Scientist: The target is a DUF309 domain-containing protein: MRSEQDLFHELSYYTLSHPDPSFIHQHIVDAFAAQRADGKTKRIALTFALVGLYLHLEKGYTGRRVQLAHMEMARKKRDWPAIELPDERGDVTVSDVLAAPPGAERDSMIDTWCASVWGAYKQSHAQIARLARDMLE

The starting binder is an antibody Fv: VH: EVQLVQSGAEVKKPGASVKVSCKASGYDFTTSRMHWVRQAPGQGLEWIGYIYLYNGKTTYARKFQGRVTMTADTSTSTVYMELSSLRSEDTAVYYCARRGYQGGRGRWYWGQGTLVTVSS VL: DVQVTQSPSSLSASVGDRVTITCRSSQSYHPILASLNLSWYLHKPGKAPQLLIYEASKRASGVPDRFSGSGSGTDFTLTISSLQPEDFATYYCQQYYLFRLTFGQGTKVEIK

Modelled complex:
Amino acid sequence: MRSEQDLFHELSYYTLSHPDPSFIHQHIVDAFAAQRADGKTKRIALTFALVGLYLHLEKGYTGRRVQLAHMEMARKKRDWPAIELPDERGDVTVSDVLAAPPGAERDSMIDTWCASVWGAYKQSHAQIARLARDMLE
Amino acid sequence: EVQLVQSGAEVKKPGASVKVSCKASGYDFTTSRMHWVRQAPGQGLEWIGYIYLYNGKTTYARKFQGRVTMTADTSTSTVYMELSSLRSEDTAVYYCARRGYQGGRGRWYWGQGTLVTVSS
Amino acid sequence: DVQVTQSPSSLSASVGDRVTITCRSSQSYHPILASLNLSWYLHKPGKAPQLLIYEASKRASGVPDRFSGSGSGTDFTLTISSLQPEDFATYYCQQYYLFRLTFGQGTKVEIK
């Protein structure tokens, strides 16, 4: 049986195989990383994924703008926070995104997936918002 | 531990409404959909619909559109399913159910069921 | 809408028998997606459905090794390798697609 990693690669091909000035690929990277995070996930990886979700969903950033924000954060080297991993990571997965027809429906499902994952990290919302303000403003 | 605890059995007359509750615990209430499923005597399982707790959006199976309403109270982590214009065919055990996603794995959790009896 | 058909509708078996139940989806949309969203349940009257298998082949916590699932695409199988007295029940497959649940009609496993 193939894995969710295989589905993520298929979705990555979809998001990267057509022109997209807003770069929605960034959003699937952040959603997948945050949803699949475990005890071996590096603090920087989870922090960047969650900041990316925050910026997109709460501040309206495009994927390109999230990517630029991540580059700015990386230049400001620091100790990244421990973020509590929720027991459950939302009820929308890469599987649901690929089930949606390509085009507007699939792109909308990507946002649904992002929202589901971000919602699962509700306990960390204030922590991530503070970090984003401190580092990007 | 994830738990879904439903309200008690109901006896109703045809034409009435019933409102069944499902109280969730052991997870972040707003991270998933709550589904409702029923089983009439001698019949299989039948999906009724869901409410998505993140934004309150509902989707109902075609058979139940117009008669079912699902709502939630986030302060008590409780979902409600109201079925109106009851008929004898609505006699069933009603279940709430949710999909949990943990460690890359989707699983289903079920309430204990609520018997609704519709009789004249 | 997606329909899921189980076979057989019922069967009679003895303790120790190997039992095989099949589930077929009326719609093929993606083999990996179908497998990742296919579950098997055991259901006894008066109790909530008990999850046995999720993602077509993975046993739920606490489910004995005698239960196994296989298949992909539109065809899936639940196997009970050696039937036990507590296994006489009705079994359902469930497919989850775009947030909609579809259940097979059930397979009643009865004592011979």

With each chain numbered sequentially, how does it sit?

Colleague: Every structure and outcome here is a model's prediction, untested by experiment. The heavy chain covers the target loop from D87 to T93, with heavy R33 and R98 pairing with its acids and heavy Y101 bonding to its backbone. The light chain lays hydrophobic side chains against target L7, V92, L98, A99 and M109.

Scientist: In CDR-H1, heavy S32 rests against target D91. What does S32→D do?

Colleague: It is predicted to be severely damaging. The aspartate still meets D91, so the two negative charges probably repel. Light H30 also loses its hydrogen bond to target E10.

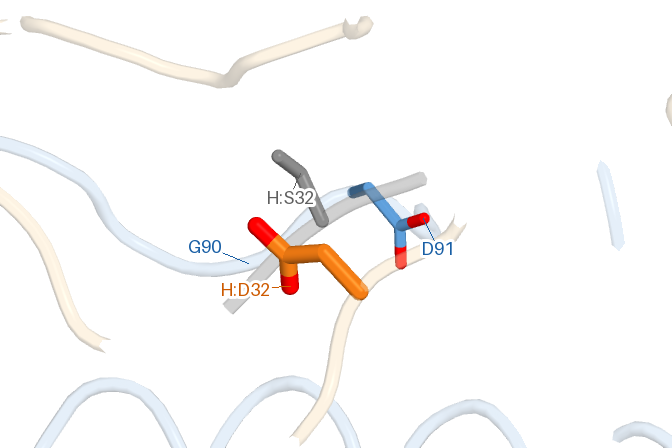
Heavy S32→D, with the old side chain gray, the new one orange, and target G90 and D91 blue. Here and below, any dashes link polar atoms that lie close in one sampled model; the text follows the consensus of the predictions, so the two can differ.

Scientist: Heavy D28 forms a salt bridge with target K122. What about D28→W?

Colleague: It is tolerated, without gain, so we keep the starting design. Tryptophan only grazes K122, and the contacts don't explain why losing the bridge costs nothing apparent.

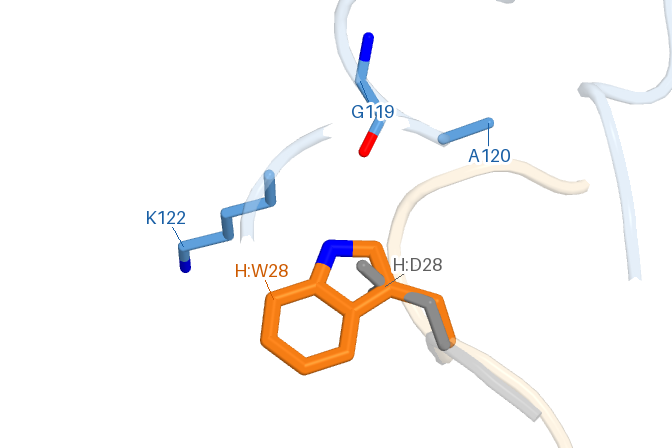
Heavy D28→W beside target G119, A120 and K122.

Scientist: Heavy R33 has a salt bridge and a backbone hydrogen bond to target D91. How does R33→W fare?

Colleague: The modelled interface improves greatly, and this variant becomes the working design. Tryptophan keeps the backbone bond and lies against target D91, V92 and T112. Heavy R98 now pairs with D91, while heavy Y54 leaves target A115. The broad ring likely adds packing while another arginine satisfies the acid.

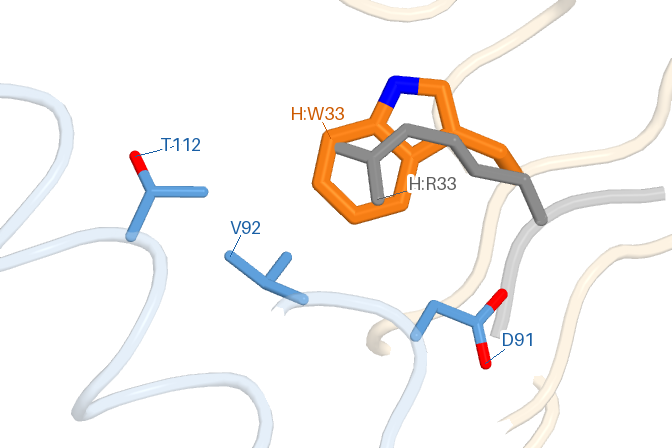
Heavy R33→W with target D91, V92 and T112.

Scientist: In CDR-H3, heavy Q102 now leans on target E88. And Q102→S?

Colleague: The calculation favors it, and it joins the working design. Serine hydrogen-bonds to the backbone of target D87, which suggests that a short polar group fits this edge of the loop.

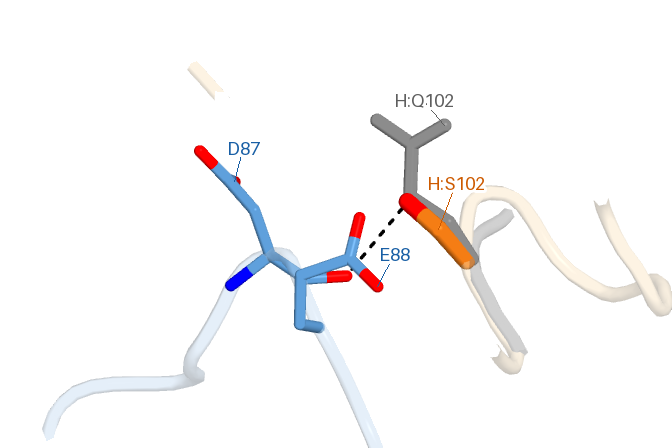
Heavy Q102→S near target D87 and E88.

Scientist: Heavy D28 now touches target G119 as well as pairing with K122. What happens with D28→I?

Colleague: It is disfavored, so aspartate stays. Isoleucine contacts target G119, A120 and K122 but cannot form the salt bridge. Since tryptophan is tolerated here, lost charge is probably only part of the reason.

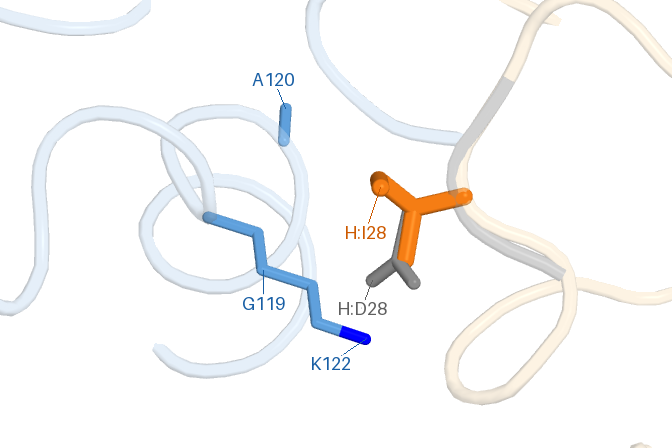
Heavy D28→I with target G119, A120 and K122.

Scientist: Heavy T30 just brushes target K122. What does T30→Q change?

Colleague: It is predicted to be neutral and isn't carried forward. Glutamine makes equally faint contact, so the position seems peripheral.

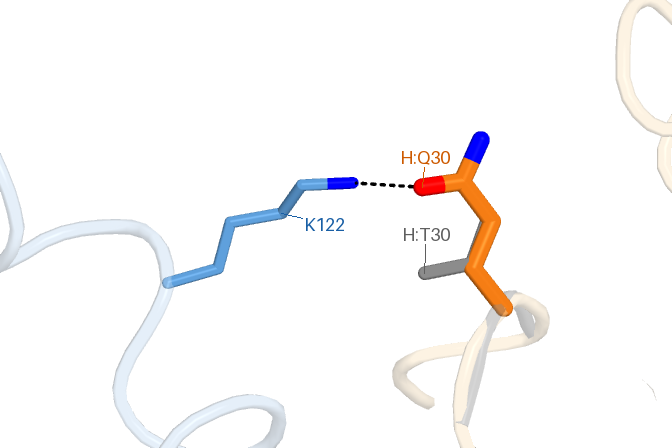
Heavy T30→Q near target K122.

Scientist: Heavy W33 covers target D91, V92 and T112. What comes of the reversal, W33→R?

Colleague: The modelled interface deteriorates sharply, and tryptophan stays. Arginine restores its bridge to D91 but gives up the ring's packing. Heavy T31, S32 and Y54 gain contacts, while heavy V2, Y27 and D28 lose some. Both directions suggest that packing matters more than charge here.

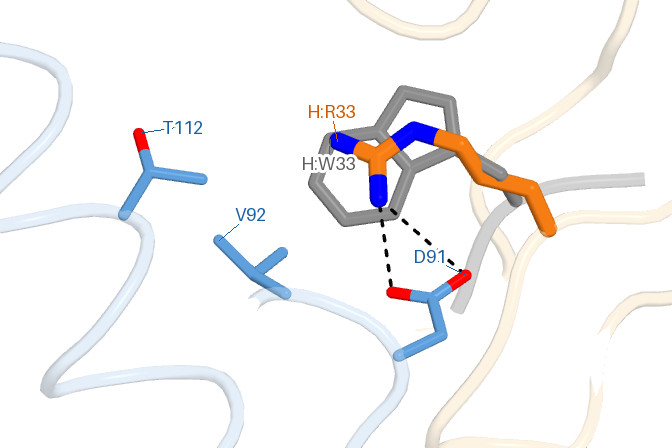
Heavy W33→R beside target D91, V92 and T112.

Scientist: Heavy S32 hardly reaches target D91 in the working design. How about S32→Y?

Colleague: It is strongly disfavored. The prediction settles on no reliable arrangement, so there are no contacts to interpret. With aspartate also damaging, the position may need a small side chain.

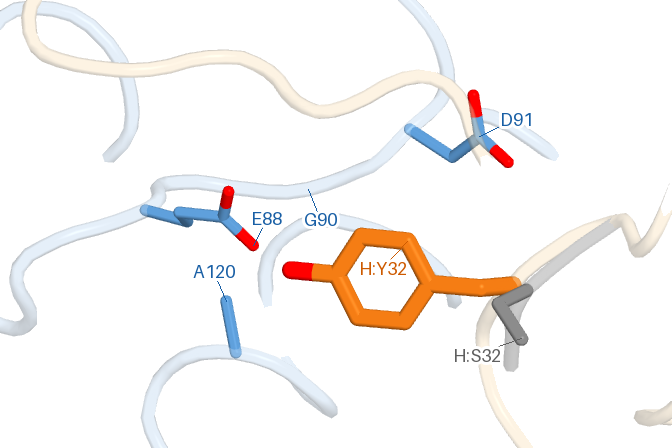
Heavy S32→Y with target E88, G90, D91 and A120.

Scientist: Heavy Y101 hydrogen-bonds to target E4 and R36, nestles against E4, Q35, R89 and T93, and pairs backbones with R89 and G90. What does Y101→H do?

Colleague: It is predicted to be very damaging. Histidine keeps much of the packing and gains a backbone bond to target E88, but loses the bonds to E4, R36 and G90. The bond to target D87 shifts from heavy S102 to heavy G103. The smaller ring presumably cannot match the reach of tyrosine's hydroxyl.

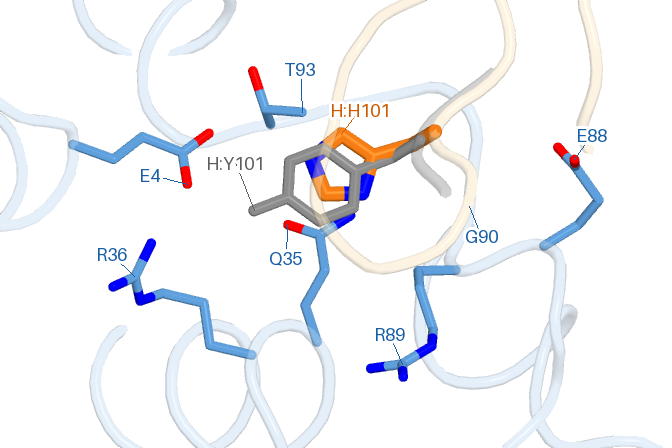
Heavy Y101→H among target E4, Q35, R36, E88, R89, G90 and T93.

Scientist: In CDR-L3, light Y96 skims target D96, and light L98 sits on target A99 and A100. What about light Y96→R together with light L98→V?

Colleague: The calculation strongly disfavors the pair. Arginine gains a salt bridge to target D96, but valine reaches only A99. Heavy D28 loses its bridge to target K122, and heavy Y101 its bonds to target R36 and G90. That suggests a wider shift, which can't be assigned to either mutation alone.

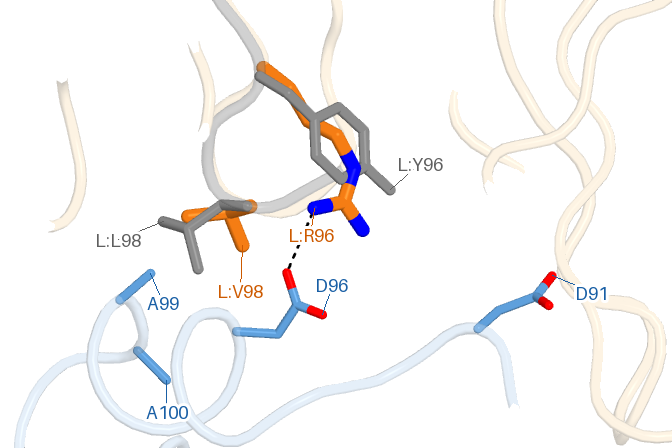
Light Y96→R and L98→V with target D91, D96, A99 and A100.

Scientist: And light Y96→H alone, at that same glancing contact with target D96?

Colleague: The modelled interface deteriorates greatly. Histidine's contact is just as marginal, so the contacts don't explain it. Tyrosine might support the neighboring antibody loops.

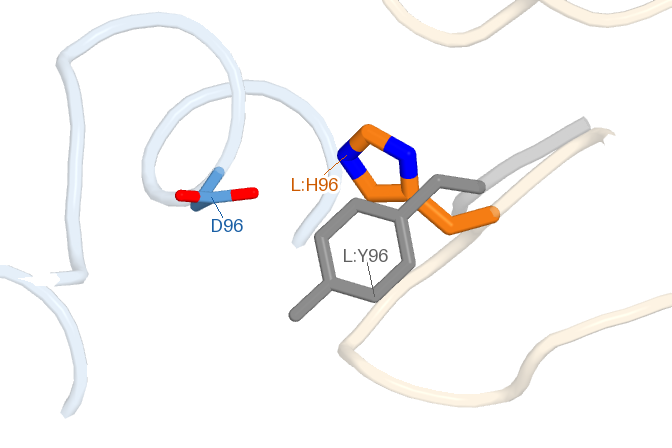
Light Y96→H near target D96.

Scientist: Heavy T31 lightly touches target D91, A115, S116 and G119, and light K58 grazes target M1. How does heavy T31→D with light K58→N fare?

Colleague: This variant is predicted to be highly damaging. Aspartate keeps the faint contacts, asparagine has no consistent partner, and light Y97 loses its bond to the backbone of target A99. A more negative binder may suit this acidic surface poorly, but neither mutation is isolated.

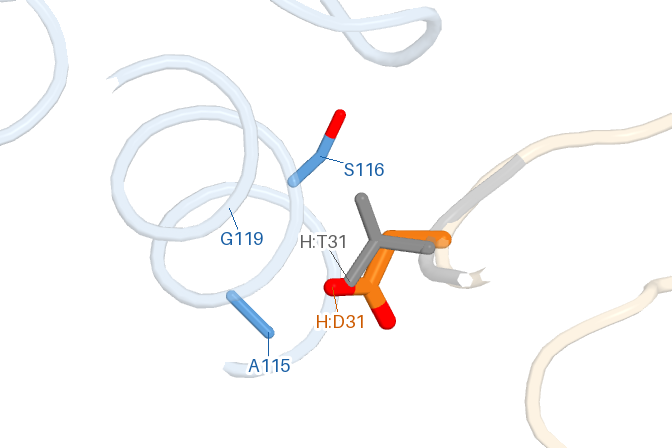
Heavy T31→D beside target A115, S116 and G119.

Scientist: Heavy S102 bonds to the backbone of target D87. What does S102→N do?

Colleague: It is disfavored, so serine remains. Asparagine instead touches and hydrogen-bonds to target E88. Glutamine also sits against E88, so both amides may be too long for serine's backbone bond.

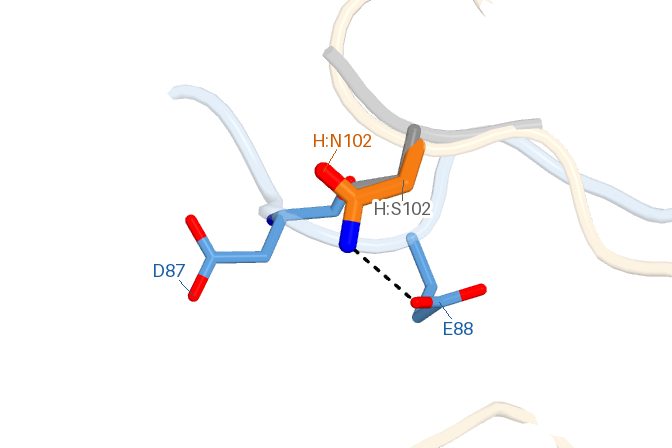
Heavy S102→N with target D87 and E88.

Scientist: In CDR-L1, light H30 hydrogen-bonds to target E10. What about H30→Y?

Colleague: The modelled interface deteriorates. Tyrosine loses that bond and only brushes target L98 and A99. Light I32 gains contact with target R2, apparently too little compensation.

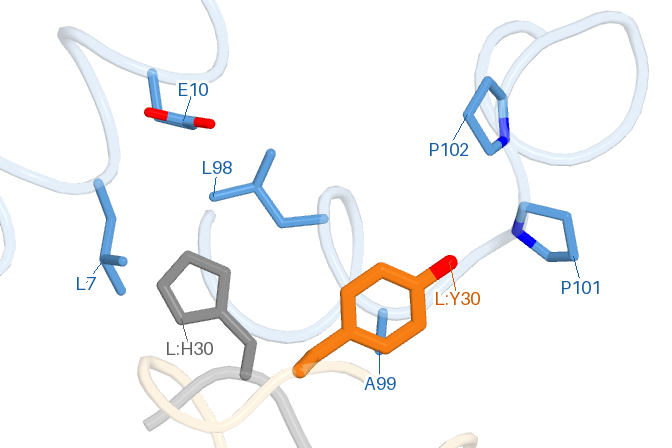
Light H30→Y among target L7, E10, L98, A99, P101 and P102.

Scientist: Back at heavy Y101, whose side chain spans target E4, Q35, R36 and T93, what happens with Y101→S?

Colleague: It is heavily disfavored. Serine makes backbone-related hydrogen bonds with target E88, R89 and G90, but the ring's packing and the bonds to E4 and R36 vanish. Heavy R98 also loses packing against target D91, and heavy S102 its bond to target D87. Together with histidine, this suggests that both ring and reach matter.

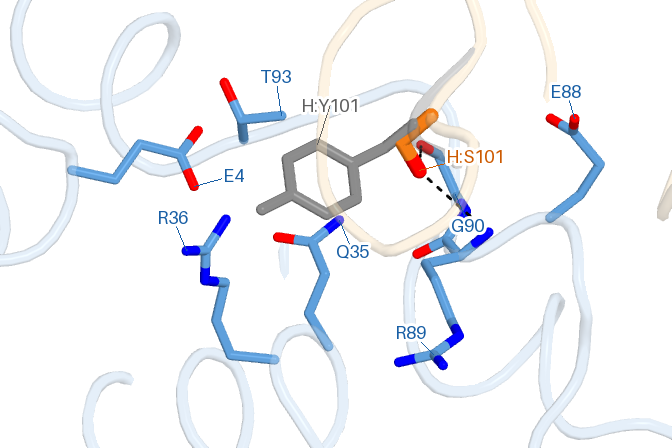
Heavy Y101→S with target E4, Q35, R36, E88, R89, G90 and T93.

Scientist: Light F99 presses against target V92, D96 and M109. How does F99→L fare?

Colleague: It is predicted to be severely damaging. No dependable placement emerges, so any reason is tentative, but leucine may not fill the space as a flat aromatic ring does.

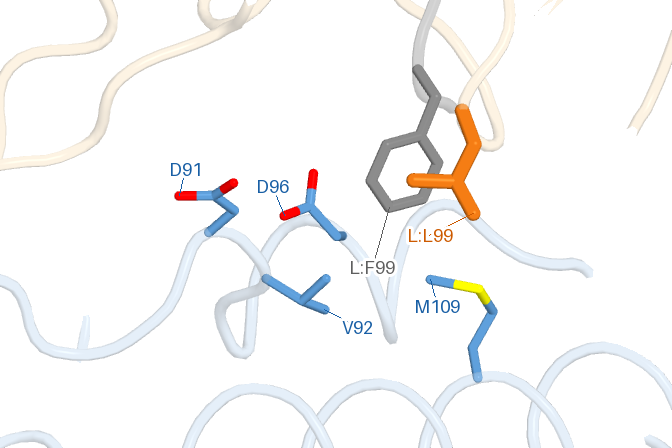
Light F99→L near target D91, V92, D96 and M109.

Scientist: Heavy L53, in CDR-H2, has no lasting target contact, while light L33 lies on target L7, S95, L98 and A99. What about heavy L53→V with light L33→I?

Colleague: The pair is predicted to be advantageous, and both enter the working design. Valine likewise stays off the target. Isoleucine keeps target L7, L98 and A99 but drops S95, and light Y97 loses its bond to A99's backbone. These contacts don't explain the gain. Beta-branching might steady the loops, though neither mutation can take the credit alone.

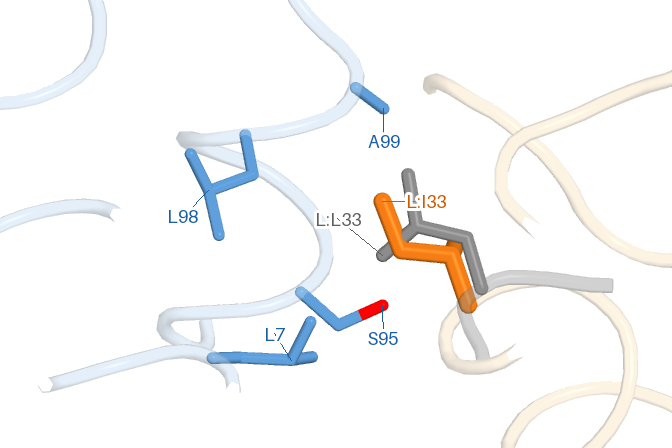
Light L33→I beside target L7, S95, L98 and A99.

Scientist: Which design comes out best overall?

Colleague: The one carrying heavy R33→W, L53→V and Q102→S with light L33→I. It is strongly favored over the start, and its interface is predicted with confidence.

Its sequence is: VH: EVQLVQSGAEVKKPGASVKVSCKASGYDFTTSWMHWVRQAPGQGLEWIGYIYVYNGKTTYARKFQGRVTMTADTSTSTVYMELSSLRSEDTAVYYCARRGYSGGRGRWYWGQGTLVTVSS VL: DVQVTQSPSSLSASVGDRVTITCRSSQSYHPIIASLNLSWYLHKPGKAPQLLIYEASKRASGVPDRFSGSGSGTDFTLTISSLQPEDFATYYCQQYYLFRLTFGQGTKVEIK

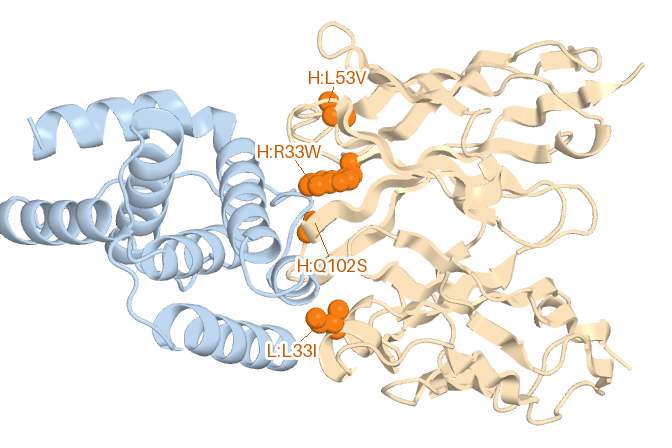
The final complex, with the target pale blue, the binder pale orange, and side chains that differ from the start as orange spheres.

Scientist: So what does this target want from a binder?

Colleague: The predictions favor aromatic rings around the target's D87 to T93 loop: tryptophan at heavy 33 over target D91, V92 and T112, tyrosine at heavy 101 reaching target E4, and phenylalanine at light 99 against target V92 and M109. Heavy R98 and R99 supply salt bridges to target E88, D91 and D96, though no variant tests them.

Among polar contacts, they favor a short serine at heavy 102 for target D87's backbone and histidine at light 30 for target E10. An aliphatic side chain at light 33 covers the patch of target L7, L98 and A99. Heavy 28 accepts aspartate or tryptophan better than isoleucine, and heavy 30 tolerates glutamine.

They disfavor acid or bulk at heavy 32, smaller replacements for heavy Y101 or light F99, and histidine in place of light Y96, despite that tyrosine's slight contact. They also argue against trading the ring at heavy 33 for a salt bridge, even beside an acidic loop.